User: The target is phosphoribosyl-ATP pyrophosphatase from Alphaproteobacteria. Where does this 63-residue minibinder sit on it?

Target: MGKSSKKTGKAKHPHTLDALYEVIVSRKKADPDESYTARLFSKGTAKIAQKLGEESVETVIEAMRKDKKLLAEESADLLYHLLVLWADRKVAPEDVWRILEKRRKI

Starting binder: QSWDAMERRLARKNGGLLSLRPVDVEEVSRAFSETLRLLFRLGPAAVDEIAAEFRRYLRRQAQ

The two are predicted to dock like this:
Amino acid sequence: MGKSSKKTGKAKHPHTLDALYEVIVSRKKADPDESYTARLFSKGTAKIAQKLGEESVETVIEAMRKDKKLLAEESADLLYHLLVLWADRKVAPEDVWRILEKRRKI
Amino acid sequence: QSWDAMERRLARKNGGLLSLRPVDVEEVSRAFSETLRLLFRLGPAAVDEIAAEFRRYLRRQAQ
Repeated sequence: MGKSSKKTGKAKHPHTLDALYEVIVSRKKADPDESYTARLFSKGTAKIAQKLGEESVETVIEAMRKDKKLLAEESADLLYHLLVLWADRKVAPEDVWRILEKRRKI
Repeated sequence: QSWDAMERRLARKNGGLLSLRPVDVEEVSRAFSETLRLLFRLGPAAVDEIAAEFRRYLRRQAQ
């Protein structure tokens, strides 16, 4: 049952990060030899965290290079791995959005 | 919508699918800390060399 903040934009066109998260979750049971996402889950939390950290370092590098296009590309890869980590640890994106909303009201 | 292209891009970026090797905590920690330390100390003028060195680390992780 959708109670809060679901009045707009959720019917046919989920937010991109929510759509990506659903696909990531759906790949948990896929073949690790055919899916990069399934492979990450099969390798476990430490490998997922390593890849997230690697994308974070690359994002910082592109920020220092002042290359807007490459920064956006690395940011997309970073967000993807962050969502995989959330799925691995059973954190829903809604939990994170709720925390951010609470902090906006301080 | 198909996110298969995103997965193919990530696989190519990592030199194929991830290896079976376990995480080498010391190597990873050293690579991250040294890259960031040099980046912040030397700034934008050294960024291309630092990026190239970190990319070499990434390729080693694919093996």

Advisor: Its three helices and a loop cover a mostly helical site, including the target's basic Arg39, Lys43, Lys47 and Lys51, acidic Glu54, Glu55 and Glu58, and hydrophobic Val57, Val60 and Ile61. All structures and effects here are computed predictions, without experimental testing.

User: With the starting binder as the reference, what does p.Leu10Arg+p.Phe32His do?

Advisor: It is predicted to diminish binding greatly. In helix 1, Arg10 keeps leucine's contacts with target Tyr36, Asp77 and Tyr80, adding a salt bridge to Asp77. In helix 2, His32 still meets target Gly53, Glu54 and Val57. Both positions may prefer hydrophobic groups, though the two effects cannot be separated.

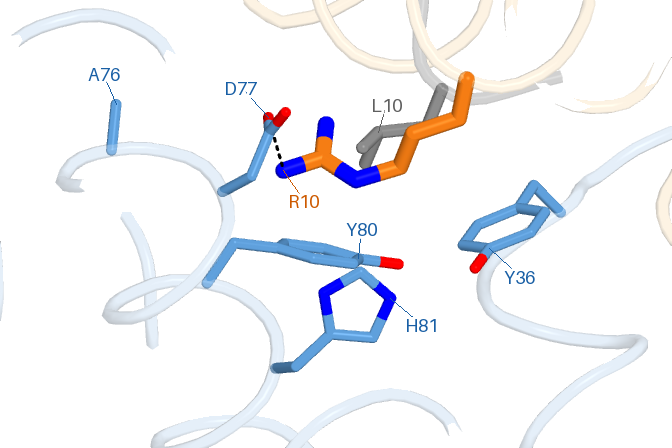
Position 10 in p.Leu10Arg, with the old side chain gray, the new one orange, and target residues including Tyr36, Asp77 and Tyr80 blue. Throughout, dashed lines are the polar contacts of just the one model drawn; the discussion ignores those that don't recur across predictions.

User: What about p.Leu20Asp+p.Val28Thr?

Advisor: The predicted effect is strongly positive, and this variant becomes the reference. Loop residue Leu20 offers target Lys43 only a backbone hydrogen bond, whereas Asp20 forms salt bridges with Arg39 and Lys43. In helix 2, Thr28 turns packing against target Gln50 into a hydrogen bond. Either polar match could be responsible.

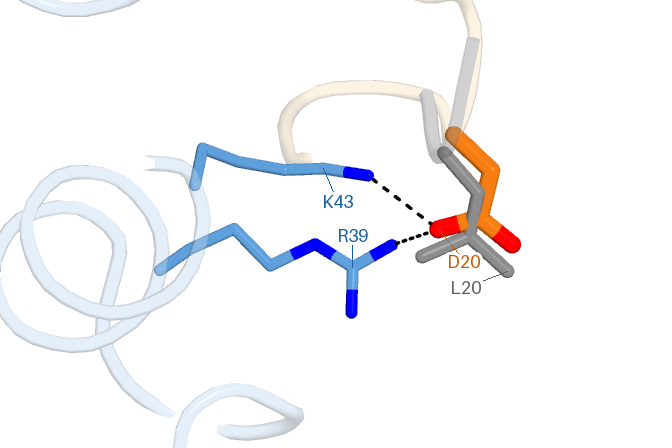
The p.Leu20Asp replacement beside target Arg39 and Lys43.

User: And p.Phe32Gln?

Advisor: This variant is much less likely to bind, by the model. Glutamine keeps phenylalanine's neighbors and hydrogen-bonds to the target's Gln50 backbone, but binder Tyr57 loses its hydrogen bonds to target Gln50 and Glu54. An amide probably covers the surface at target Gly53 less well than a flat ring.

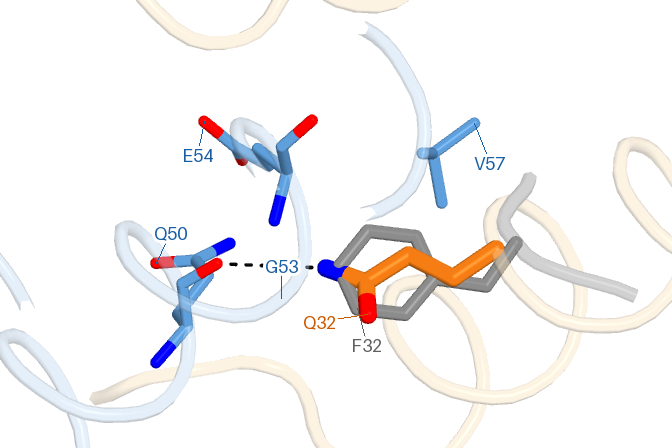
The p.Phe32Gln replacement with target Gln50, Gly53, Glu54 and Val57.

User: How does p.Met6Glu fare?

Advisor: It is predicted to diminish binding. Methionine in helix 1 rests against target Tyr80. Glutamate gives up that contact and lies near target Asp77, where like charges probably repel.

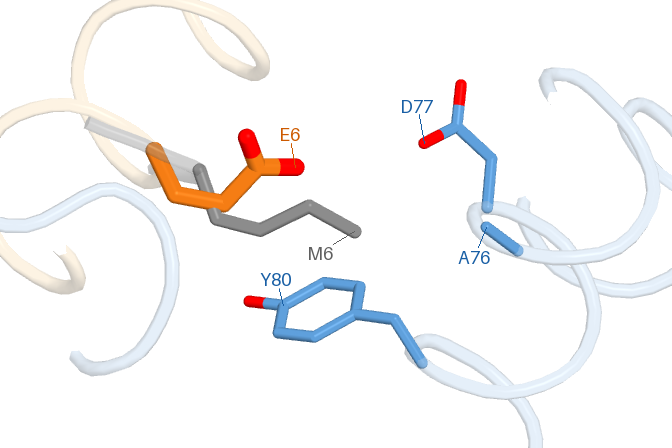
The p.Met6Glu replacement near target Ala76, Asp77 and Tyr80.

User: What happens with p.Phe32Gln+p.Glu53Arg?

Advisor: The predicted effect is negative. Gln32 again trades the ring for a hydrogen bond to the target's Gln50 backbone. The setback is smaller than with p.Phe32Gln alone, suggesting some compensation from Arg53 in helix 3. Contacts do not explain this, since neither residue at binder position 53 steadily touches the target.

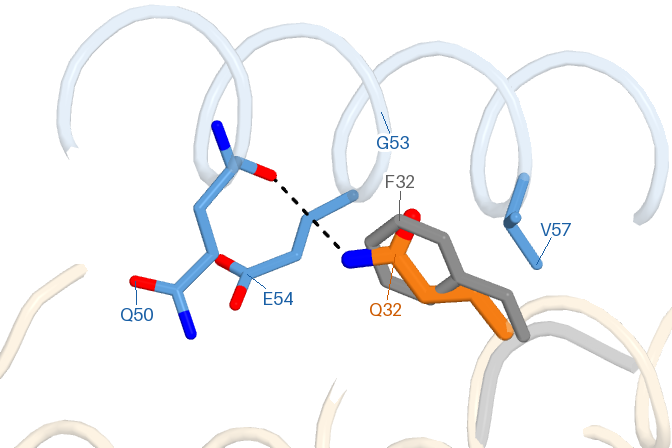
This variant's p.Phe32Gln replacement beside target Gln50, Gly53, Glu54 and Val57.

User: And p.Met6Glu+p.Leu58Arg?

Advisor: The pair is predicted to boost binding, so both replacements enter the reference. Leu58 in helix 3 lies against target Glu54 and Glu58; arginine forms salt bridges with both and with Glu55, despite nearby target Lys51. Glu6 still sits near target Asp77 and is unfavorable alone, so the gain probably comes from arginine matching the acidic patch.

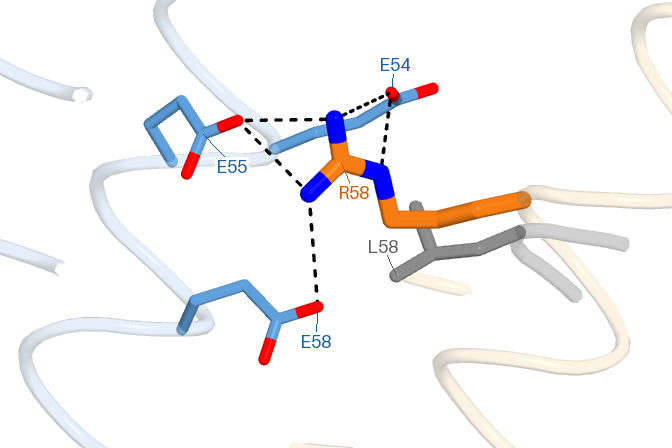
The p.Leu58Arg replacement with target Glu54, Glu55 and Glu58.

User: How does p.Arg58Lys compare?

Advisor: By the model, it is less likely to bind. Lysine retains the salt bridges to target Glu55 and Glu58 but not Glu54, and binder Arg55 loses its bridges to target Glu58 and Glu74. Arginine's broader charged group may span several carboxylates better.

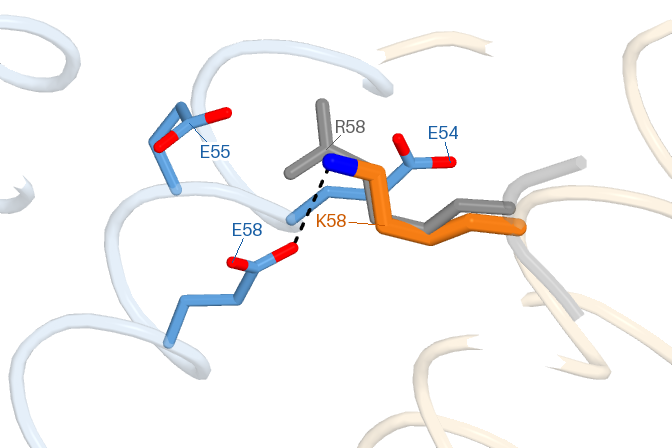
The p.Arg58Lys replacement beside target Glu54, Glu55 and Glu58.

User: What does p.Leu10Val+p.Thr35Asn do?

Advisor: It has a large negative predicted effect. Val10 still touches target Tyr36 and Tyr80, while Asn35 in helix 2 loses threonine's packing against target Val57 and Ile61. The shorter valine, the loss of threonine's methyl group, or both may loosen the fit.

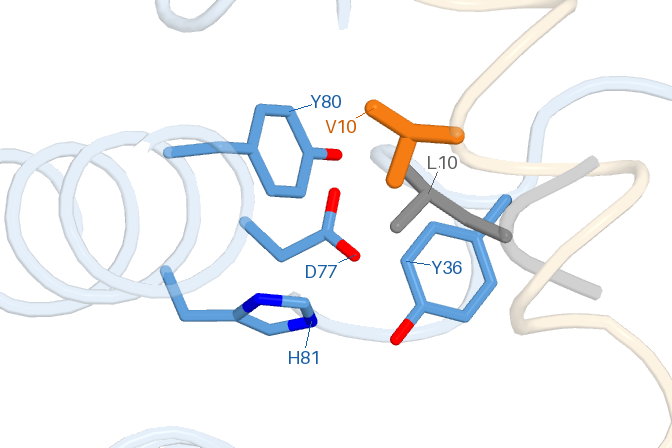
The p.Leu10Val replacement among target Tyr36, Asp77, Tyr80 and His81.

User: And p.Phe32Val?

Advisor: Binding is predicted to diminish. Valine keeps contact with target Val57 but no longer reaches Gly53 or Glu54. Alongside the glutamine result, this suggests that the position needs both size and hydrophobicity.

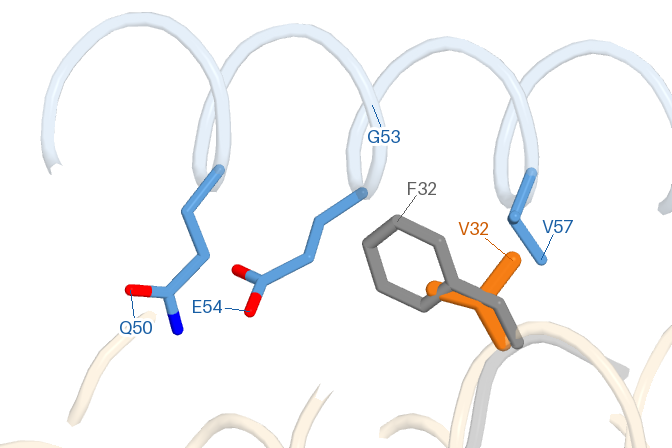
The p.Phe32Val replacement near target Gln50, Gly53, Glu54 and Val57.

User: What about p.Gln61Glu?

Advisor: This variant is more likely to bind, by the model, and becomes the reference. Near the end of helix 3, a hydrogen bond to target Gln50 gives way to salt bridges with target Lys47 and Lys51. Glutamate has nearly the same shape as glutamine, so charge is the likely reason.

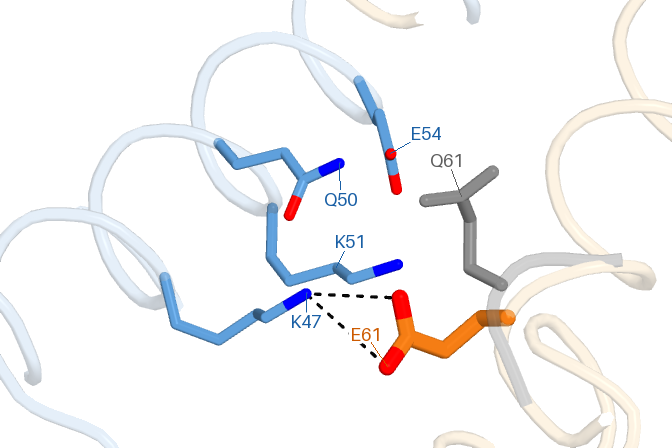
The p.Gln61Glu replacement with target Lys47, Gln50, Lys51 and Glu54.

User: How does p.Leu18Tyr+p.Val47Gln fare?

Advisor: It is predicted to diminish binding sharply. Loop residue Leu18 nestles among target Tyr36, Arg39, Leu40, Lys47 and Lys51, whereas tyrosine only grazes Arg39 and Lys43. In helix 3, Gln47 keeps valine's contact with target Arg65 and adds Met64. A ring too bulky for leucine's niche is plausible, although neither replacement is isolated.

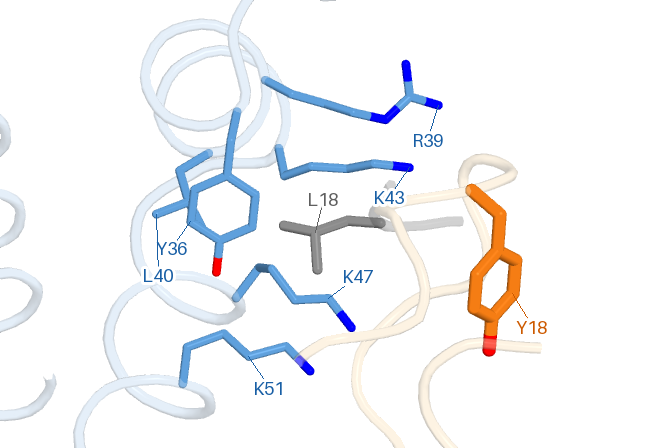
The p.Leu18Tyr replacement with target Tyr36, Arg39, Leu40, Lys43, Lys47 and Lys51.

User: And p.Asn14Asp+p.Ser19Lys?

Advisor: The predicted effect is strongly negative. In helix 1, Asp14 converts a hydrogen bond with target Lys51 into a salt bridge, but approaches the target's negative Glu54. In the loop, Lys19 loses serine's backbone hydrogen bond to target Lys43, and neighboring Asp20 loses its bridge to target Arg39. Either new charge might unsettle the loop.

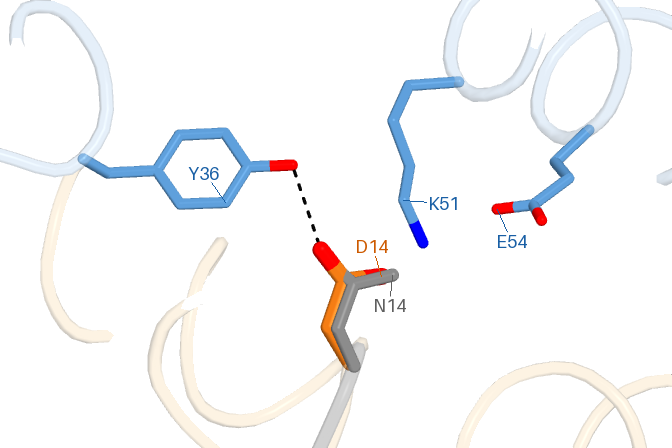
The p.Asn14Asp replacement near target Tyr36, Lys51 and Glu54.

User: What happens with p.Leu39Val?

Advisor: Predicted binding is essentially unchanged, and the reference keeps leucine. This helix 2 residue touches target Val60, Ile61 and Met64, while valine reaches only Met64. Binder Leu36 gains contact with target Val57, which may compensate.

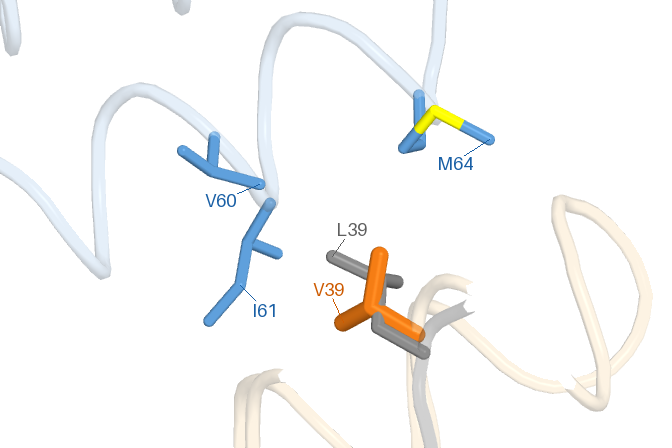
The p.Leu39Val replacement beside target Val60, Ile61 and Met64.

User: What about p.Phe54Lys?

Advisor: By the model, this variant is far less likely to bind. Phenylalanine in helix 3 spans target Glu54, Val57, Glu58 and Ile61. Lysine contacts only Glu58, and its salt bridge there apparently cannot make up for the ring's broad packing.

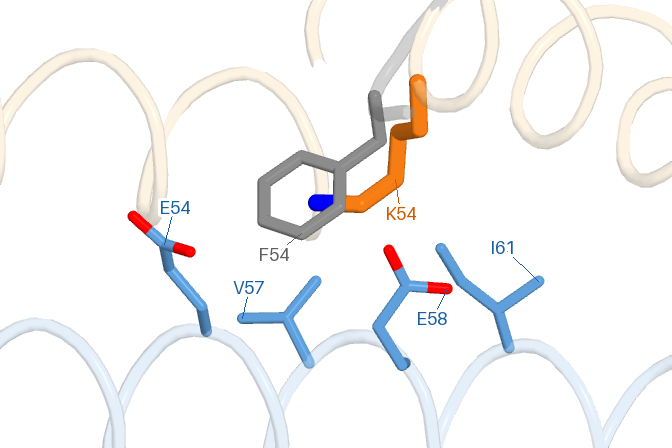
The p.Phe54Lys replacement with target Glu54, Val57, Glu58 and Ile61.

User: And p.Leu17Val?

Advisor: Binding is predicted to diminish greatly. This loop leucine leans on target Asp33 and Tyr36, whereas valine merely brushes Arg39. Both side chains are hydrophobic, so reach and branching probably matter here.

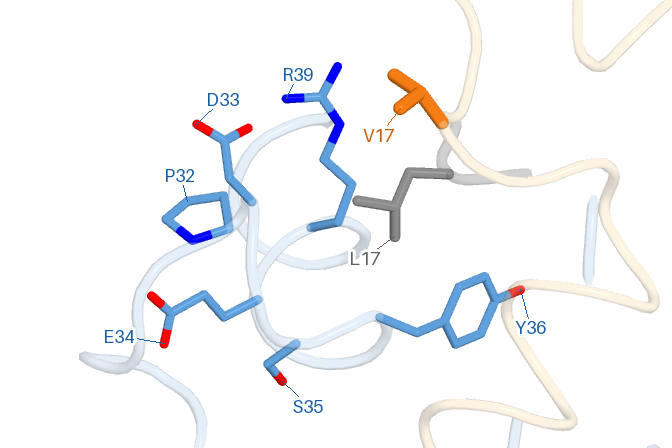
The p.Leu17Val replacement near target residues including Asp33, Tyr36 and Arg39.

User: What does p.Glu7Val do?

Advisor: Its predicted effect is large and negative. From helix 1, glutamate forms a salt bridge with target Arg27 and hydrogen bonds with Ser35, Thr37 and the Tyr36 backbone. Valine's side chain can make none of these and hardly meets the target, which likely explains the drop.

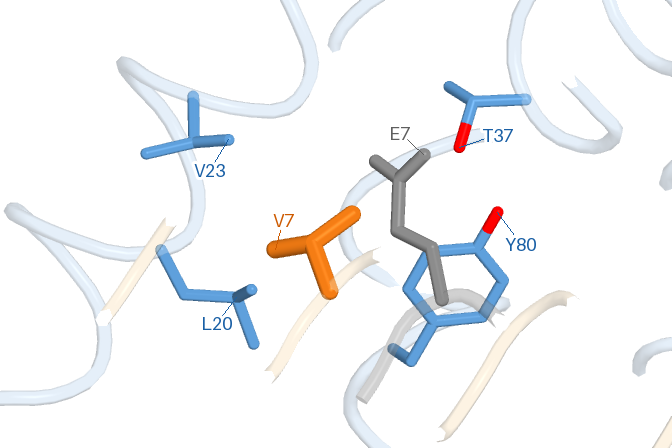
The p.Glu7Val replacement, with the old binder laid onto the new pose, near target Leu20, Val23, Thr37 and Tyr80.

User: Which design is best overall?

Advisor: The one carrying p.Met6Glu+p.Leu20Asp+p.Val28Thr+p.Leu58Arg+p.Gln61Glu. By the model, it is much more likely to bind than the starting binder, and its interface is confidently predicted.

Final binder: QSWDAEERRLARKNGGLLSDRPVDVEETSRAFSETLRLLFRLGPAAVDEIAAEFRRYRRREAQ

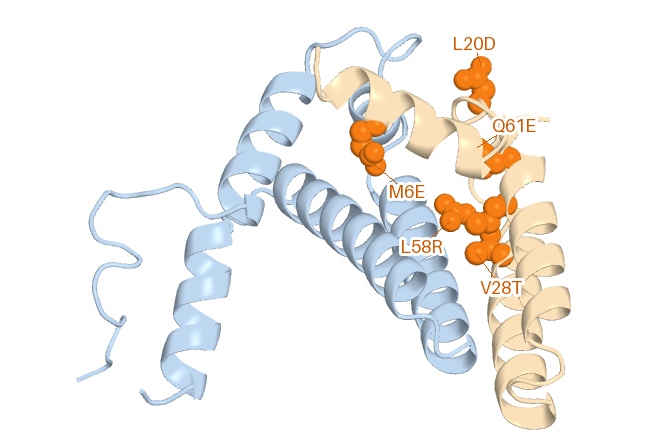
The whole final complex, with the target pale blue, the binder pale orange, and side chains that differ from the start as orange spheres.

User: What does this target want from a binder?

Advisor: The predictions favor broad hydrophobic packing flanked by matched charges. On the binder, that means phenylalanines at 32 and 54 around target Val57, and leucine at 17 against target Tyr36. Binder Glu7 supplies a polar network around target Arg27, Arg58 meets the acidic patch, and Glu61 pairs with the target's lysines.

Paired replacements, with less certain individual effects, support keeping binder Leu10, Asn14, Leu18, Ser19 and Thr35, and adopting Asp20 with Thr28. Position 39 tolerates valine, while Glu6 is carried along with no demonstrated benefit.

The predictions disfavor shrinking the main packing residues, trading their coverage for a single hydrogen bond or salt bridge, and introducing a charge beside a like charge without enough opposite partners.